The nanobody in this case covers a mixed surface on its target: a greasy patch of strand residues, bordered by loops and helices that carry charge. The target is a phosphoesterase from the TACK group of archaea, possibly one domain of the full protein. Every structure and every verdict on binding here comes from computation, not from an experiment.

Target sequence: MLVMVMSDTHGELDNLKSILPRIREINPDLVVHLGDNYEDAELLRDFPLLRVPGVYESYYSKPEVPNRIILNLSGWLSLLTHSHLRHENDLPWDPDPQDLVRRKAVDLIIHGHTHIPRAELIEGVVYINPGHMKKEDKKGYPPTFSLIEAEEELKVRIIELSGRVMLEKSFTRK

Starting nanobody sequence: DVQLVESGGGLVQPGGSLRLSCAASESISKSRLMAWYRQGPGEQRELVAVITSKGIEIYADSVKGRFTISRDNAKNMVYLLMSNLRPEDTAVYYCNRESPEPWGQGTQVTVSS

Predicted starting complex, target first:
Amino acid sequence: MLVMVMSDTHGELDNLKSILPRIREINPDLVVHLGDNYEDAELLRDFPLLRVPGVYESYYSKPEVPNRIILNLSGWLSLLTHSHLRHENDLPWDPDPQDLVRRKAVDLIIHGHTHIPRAELIEGVVYINPGHMKKEDKKGYPPTFSLIEAEEELKVRIIELSGRVMLEKSFTRK
Amino acid sequence: DVQLVESGGGLVQPGGSLRLSCAASESISKSRLMAWYRQGPGEQRELVAVITSKGIEIYADSVKGRFTISRDNAKNMVYLLMSNLRPEDTAVYYCNRESPEPWGQGTQVTVSS
Repeated sequence: MLVMVMSDTHGELDNLKSILPRIREINPDLVVHLGDNYEDAELLRDFPLLRVPGVYESYYSKPEVPNRIILNLSGWLSLLTHSHLRHENDLPWDPDPQDLVRRKAVDLIIHGHTHIPRAELIEGVVYINPGHMKKEDKKGYPPTFSLIEAEEELKVRIIELSGRVMLEKSFTRK
Repeated sequence: DVQLVESGGGLVQPGGSLRLSCAASESISKSRLMAWYRQGPGEQRELVAVITSKGIEIYADSVKGRFTISRDNAKNMVYLLMSNLRPEDTAVYYCNRESPEPWGQGTQVTVSS
């Protein structure tokens, strides 16, 4: 399964628009937007889109909009979330990511919020952050997105808009 | 805007089966993803199952092996076949094409022990 992940567009749509032809060429099985902002992903509506809102968005307080999505990606029990940590704006029923880790209820956490590209294994859980899609960010990371090939092996690339691979890692399921 | 009407809910005993239907007001053949969600009392609306235009099926772990999502583009229909129902499956079930709006009214499923 090929999953394309984006996050943290913050109403800056130019970079997102610029990669739409590339998303069509890649033809991913699933497209994910992790919020900031939830409405920015309307540009992705012609793709097989799943999304979650950012923790400060009005959508985050709406019970009909899932703040966290848990699903099985080709055997990888995955959490889609904006923040990989519990947040003060969480609704009472929102799953706590660290509780899921403790209960061994997830293998993979796909998150945004920090604007920092990430692919690492910590205590049996893979963490992936696609980075941000803004023109500039005060933390200095360029705009990026992630491609995840979820099979028996999990292959993760974090890719700059130019097509340059910033990070490439592979993980095996236990 | 596409209008979605869910049906097929009802009262069923544990271990029973139901088939939910979602009728769309417009063609769903261009919808890249169709999904079923559910919301129990005092709970968030949670993703249950996804079917993509390529026919890829993705399930919540809690329903995997018991529920089957399908779509019939010619009839503008999406289905959720639910087997081996449990009390915790009690919820209002909603069909959606991954848009914030519109949501249908949903269909109530009640699994009574």

Residues are numbered sequentially along each chain, not by an antibody scheme. On the target, Met1, Leu50, Leu71 and Leu73 form much of the greasy patch. Asn27 and Asp29 flank it on one side, and Asp46, Phe47 and Pro48 on another, while Tyr38, Glu42 and Arg45 are helical. The binder's CDR1 and CDR2 cover most of this ground. CDR3 reaches Leu49 and Tyr38, and the framework rests on Glu64, Pro66, Ile69 and Trp93.

The first variant has histidine in place of Leu33, in CDR1. In the parent sequence, Leu33 nestles against the target's Pro48 and Leu50. The variant ranks far lower, and the model finds no placement it can trust, so there are no new contacts to read. Histidine's greater polarity probably suits this greasy spot poorly.

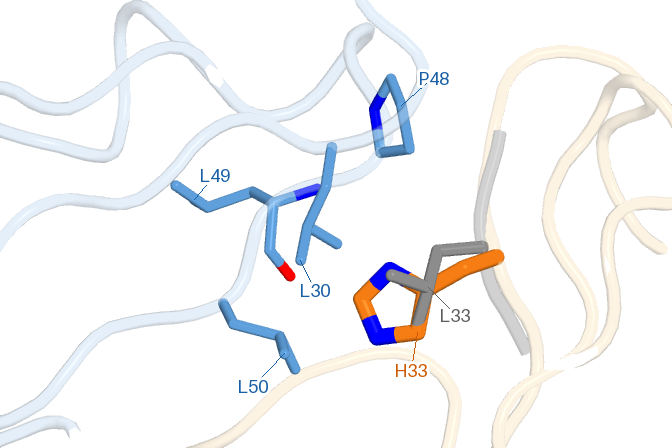
Histidine in place of Leu33 (old side chain gray, new one orange), with the target's Leu30, Pro48, Leu49 and Leu50 in blue. In every panel, a dashed line is a polar contact in that particular model; a bond that most other predictions lack is treated as absent in the text.

The next variant pairs two CDR2 substitutions: aspartate in place of Thr52 and valine in place of Tyr59. Thr52 rests on the target's Pro48, while Tyr59 joins Asn72 through a hydrogen bond between the two backbones. Predicted binding is greatly reduced, again without a reliable pose. A charge beside Pro48 may be unwelcome, but the two changes cannot be told apart.

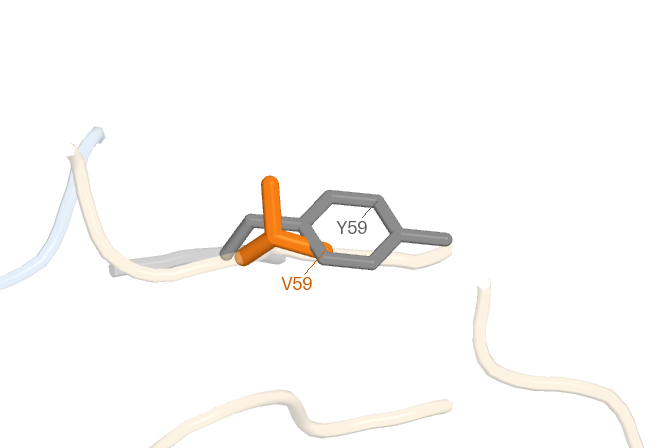
Valine in place of Tyr59, laid onto the earlier design's pose; no target residue is close enough to be drawn.

Two charges are now reversed together: glutamate in place of Lys54 in CDR2, and lysine in place of Glu98 in CDR3. The side chain of Lys54 hydrogen-bonds to the backbone of the target's Asn27 and forms a salt bridge with Asp29; Glu98 lies against Leu49. The modelled interaction gets much weaker, and no dependable pose emerges. Repulsion is a likely cause, since Glu54 would face Asp29 and Lys98 would sit near the target's arginines, though the shares of the two remain unknown.

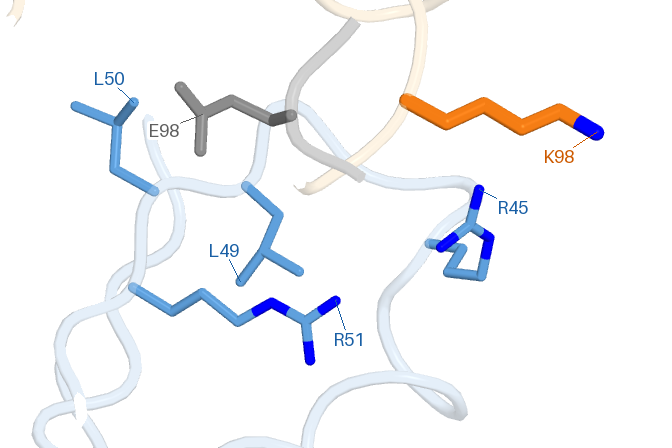
Lysine in place of Glu98, near the target's Arg45, Leu49, Leu50 and Arg51.

Position 59 returns, this time alone, with leucine in place of Tyr59. The parent residue's recorded contact is the backbone pairing with Asn72. The variant ranks lower. Leu59 keeps that same pairing, so the contacts do not explain the loss.

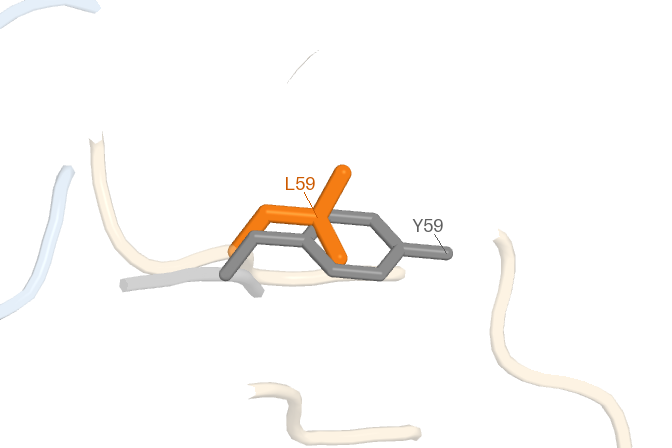
Leucine in place of Tyr59; no target residue is close enough to be drawn.

Elsewhere in CDR2, tyrosine stands in place of Ile56, which rests against the target's Asp29. Predicted binding is reduced, even though Tyr56 still meets Asp29 and also reaches Met1. The bulkier aromatic ring may fit less comfortably here, and the added contact evidently does not compensate in the model.

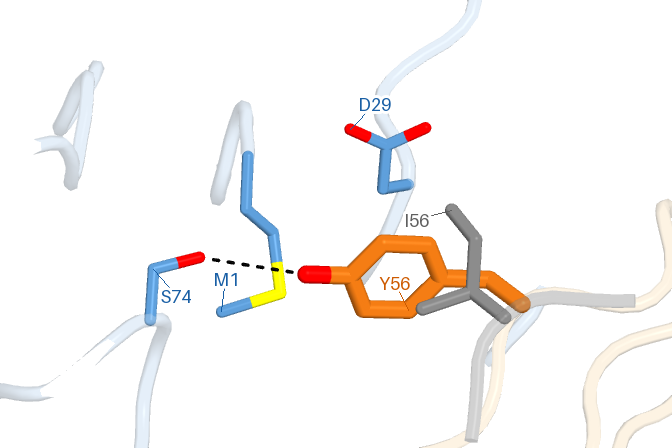
Tyrosine in place of Ile56, beside the target's Met1, Asp29 and Ser74.

Proline in place of Tyr59 tests the Asn72 pairing more directly. Here the modelled interaction is far weaker. Pro59 only grazes Asn72, and the disturbance spreads: Arg32 in CDR1 leaves Phe47 and Pro48 and shifts its hydrogen bond from the backbone of Asp46 to that of Arg45, while Glu98 comes near Glu42, which has the same charge. Proline's rigid ring probably disfavors the original pairing.

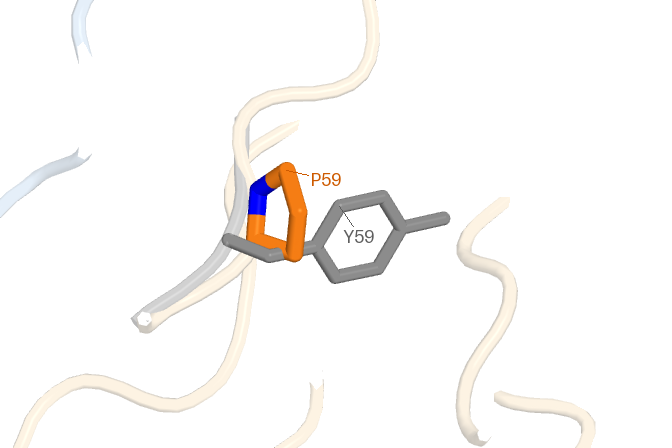
Proline in place of Tyr59; no target residue is close enough to be drawn.

With alanine in place of Leu33, the question is how much of the side chain is needed against Pro48 and Leu50. The variant ranks far lower. Ala33 still touches Pro48 but loses Leu50, which suggests that the smaller side chain fills too little of the greasy patch.

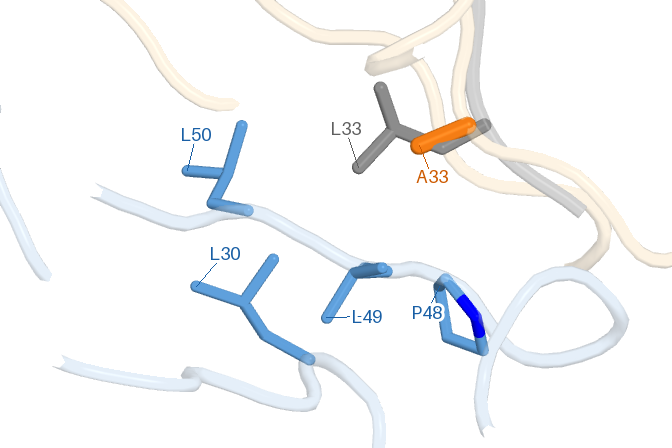
Alanine in place of Leu33, with the target's Leu30, Pro48, Leu49 and Leu50.

In CDR3, aspartate takes the place of Glu101, a residue with no lasting contact to the target. Predicted binding is improved, and Asp101 joins the parent sequence. It forms a salt bridge with the target's Arg45. The charge is unchanged, so the shorter side chain is probably what suits this spot.

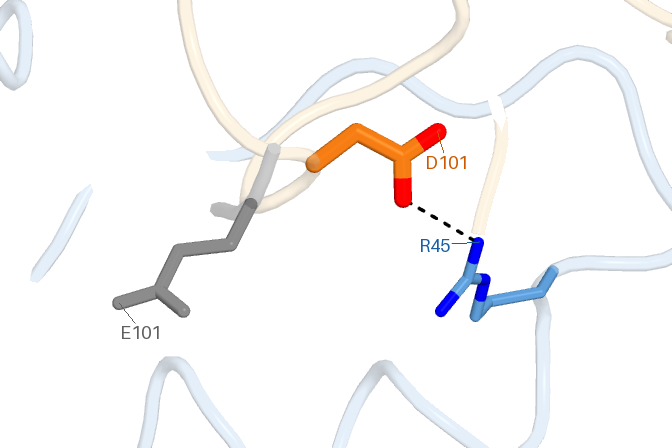
Aspartate in place of Glu101, facing the target's Arg45.

On this new parent, glutamine replaces Lys54 and tryptophan replaces Arg97, in CDR3. In this parent's model Lys54 only skims Asn27, and Arg97 lies near Arg45, a residue of like charge. The pair ranks lower. Neither new residue holds a lasting contact, and two others are lost: Ile58 with Leu73, and Pro100 with Arg51. Removing the clash of charges near Arg45 brings no net predicted gain, but the contacts do not show which substitution is costly.

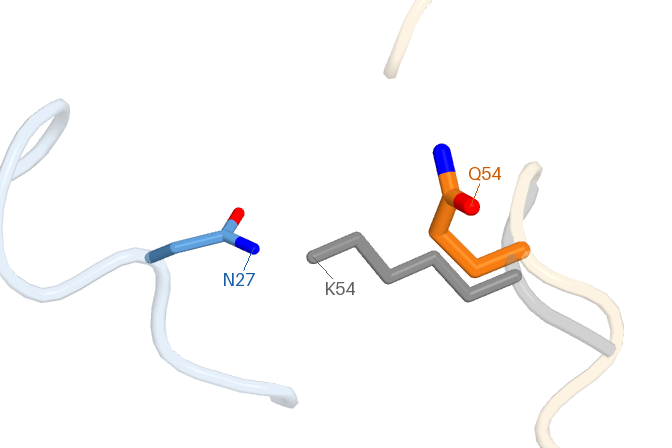
Glutamine in place of Lys54, near the target's Asn27.

Another pair joins glutamine in place of Arg32 with aspartate in place of Glu98. Arg32 lies along Asp46, Phe47 and Pro48, and its side chain hydrogen-bonds to the backbone of Asp46; Glu98 lightly touches Arg45, Phe47 and Leu49. The modelled interaction gets stronger, and both substitutions are carried forward. Gln32 keeps the packing but not the hydrogen bond, while Asp98 forms salt bridges with Arg45 and Arg51 despite the nearby Glu42. Those opposite charges offer a plausible reason, although neither change was tried alone.

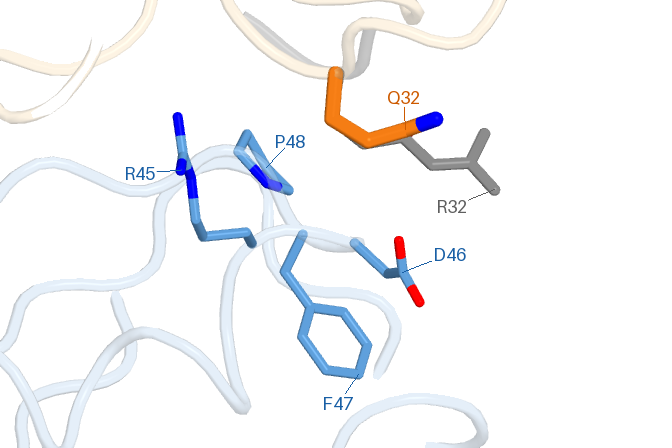
Glutamine in place of Arg32, along the target's Arg45, Asp46, Phe47 and Pro48.

Valine in place of Ile56 is a gentle trim beside Asp29. Predicted binding is essentially unchanged, and Val56 keeps the Asp29 contact. The two side chains are similar in size and greasiness, which probably accounts for the tie. The parent sequence keeps isoleucine.

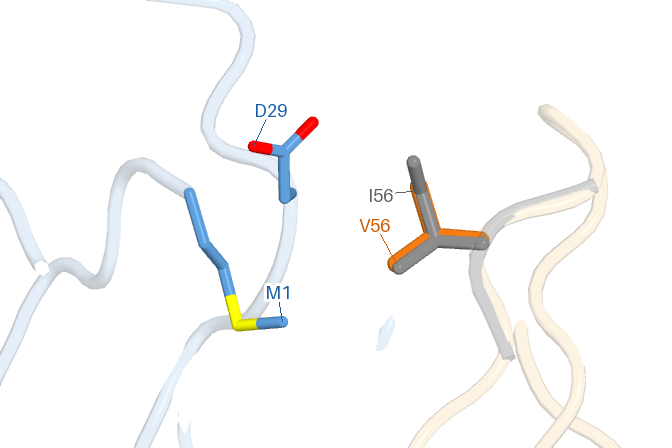
Valine in place of Ile56, beside the target's Met1 and Asp29.

Arginine in place of Leu33 is combined with asparagine in place of Asp98. The parent residues rest on Pro48 and Leu50, and bridge to Arg45 and Arg51, respectively. The variant ranks far lower. Arg33 keeps Pro48 and hydrogen-bonds to the backbone of Leu49, but misses Leu50; Asn98 merely brushes Arg45, and Asp101 loses its own salt bridge there. Charge placed in the greasy patch and charge removed near the arginines may both contribute.

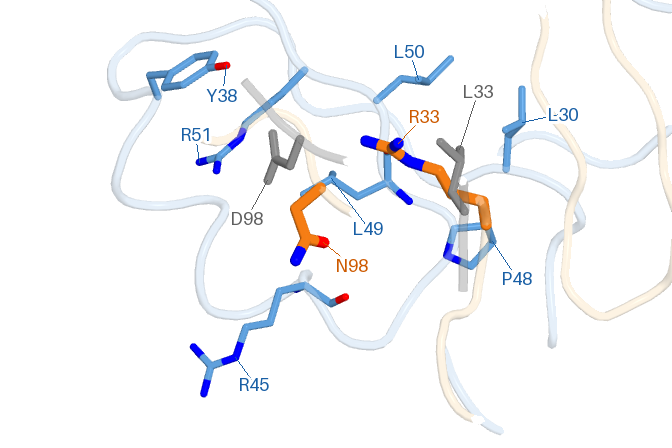
Arginine in place of Leu33 and asparagine in place of Asp98, with the target's Leu30, Tyr38, Arg45, Pro48, Leu49, Leu50 and Arg51.

Two greasy side chains are trimmed together: valine in place of Leu33 and threonine in place of Ile58, in CDR2. Ile58 sits among the target's Met1, Leu30, Leu71 and Leu73. Predicted binding is greatly reduced. Val33 holds Pro48 but not Leu50, and Thr58 exchanges its greasy neighbors for a hydrogen bond to the backbone of Asn72. The likely cost is lost hydrophobic contact, shared in unknown proportion.

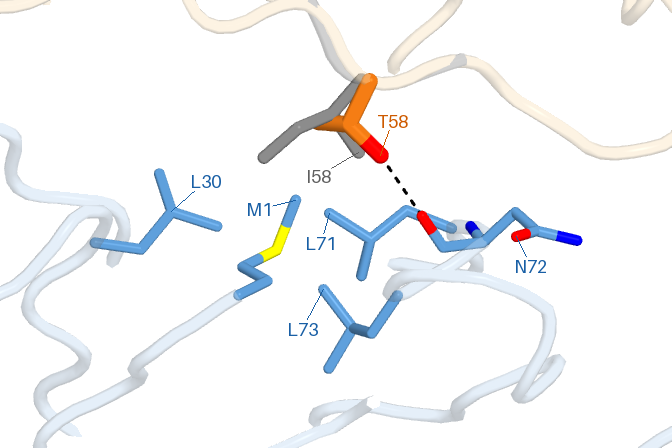
Threonine in place of Ile58, among the target's Met1, Leu30, Leu71, Asn72 and Leu73.

Tryptophan in place of Tyr59 comes with isoleucine in place of Pro100, a CDR3 residue that touches Tyr38 and Arg51. This pair leaves predicted binding about level with the parent sequence, which stands. Trp59 scarcely meets Asn72, and Asp98 loses its salt bridge with Arg45. In return, Ile100 reaches Arg45 and Leu49, and the side chain of Gln39 hydrogen-bonds to the backbone of Pro63. Gains and losses may offset each other.

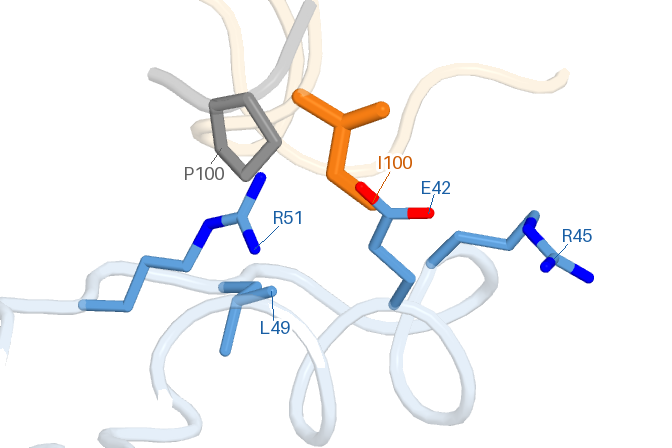
Isoleucine in place of Pro100, the old binder laid onto the new pose, with the target's Glu42, Arg45, Leu49 and Arg51.

Next, arginine in place of Lys54 accompanies valine in place of Ile56. Lys54 again shows its salt bridge with Asp29 and its hydrogen bond to the backbone of Asn27. The variant ranks about the same. Arg54 keeps both interactions and adds a hydrogen bond to Asn27's side chain, while Val56 stays on Asp29. Retained positive charge plausibly explains the tolerance; the extra bond earns no visible predicted gain.

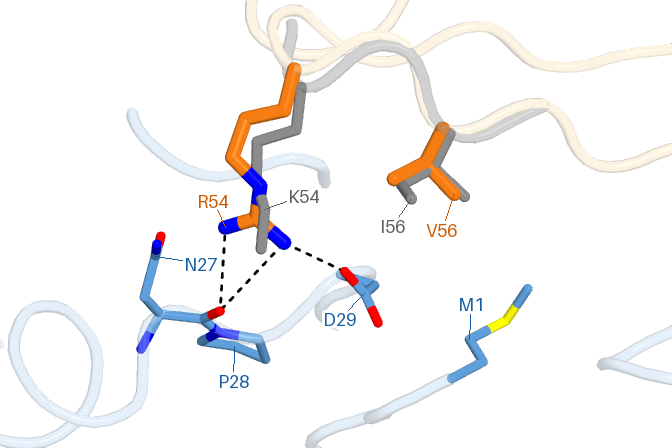
Arginine in place of Lys54 and valine in place of Ile56, with the target's Met1, Asn27, Pro28 and Asp29.

Tyrosine in place of Ile56 reappears, now with glutamine in place of Asp101. The parent residues touch Asp29 and bridge to Arg45. Predicted binding is reduced. Tyr56 again spans Met1 and Asp29, but Gln101 has no lasting contact, Ile58 loses Leu30 and Leu73, and Asp98 no longer rests on Arg45. Losing the negative charge at 101 probably matters, alongside the bulk at 56.

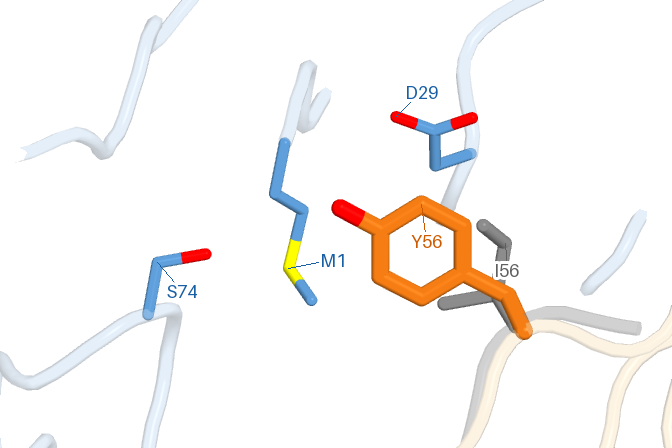
Tyrosine in place of Ile56, near the target's Met1, Asp29 and Ser74.

The best design overall therefore carries three substitutions, Gln32, Asp98 and Asp101, and ranks far higher than the starting nanobody by prediction.

Final nanobody sequence: DVQLVESGGGLVQPGGSLRLSCAASESISKSQLMAWYRQGPGEQRELVAVITSKGIEIYADSVKGRFTISRDNAKNMVYLLMSNLRPEDTAVYYCNRDSPDPWGQGTQVTVSS

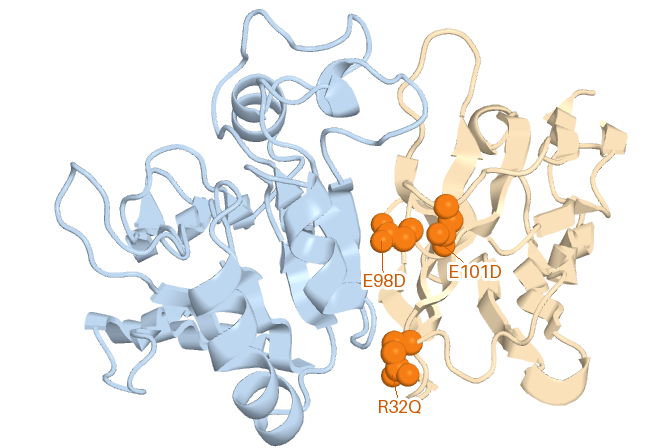
The whole final complex, target in pale blue and binder in pale orange, with the side chains that differ from the start as orange spheres.

What this target wants, as far as the predictions can say, is a greasy center with well-placed charge around it. Position 33 is the most demanding: leucine is favored against Pro48 and Leu50, and histidine and alanine each cost a great deal alone, as did arginine and valine in company. Ile58 appears to serve the same patch, though its one replacement was tested only alongside a change at 33. Position 56 accepts isoleucine or valine, but tyrosine is disfavored despite its extra contact.

Around that center, the predictions favor a positive side chain at 54, lysine or arginine, near Asp29. They favor aspartate at 101, facing Arg45, where the shift from glutamate helped on its own. Aspartate at 98 looks valuable near Arg45 and Arg51, but its gain arrived together with Gln32, so the credit remains shared. Lysine or asparagine at 98 appeared only in variants that fared much worse, each with a second change.

Position 59 calls for caution. Leucine and proline both lower predicted binding there, while tryptophan is tolerated alongside Ile100, so an aromatic residue seems the safer choice, even though the Asn72 pairing does not explain every result. The broader advice is to keep the center greasy and well filled, match charges at the rim, and not to assume that an added contact means a predicted gain.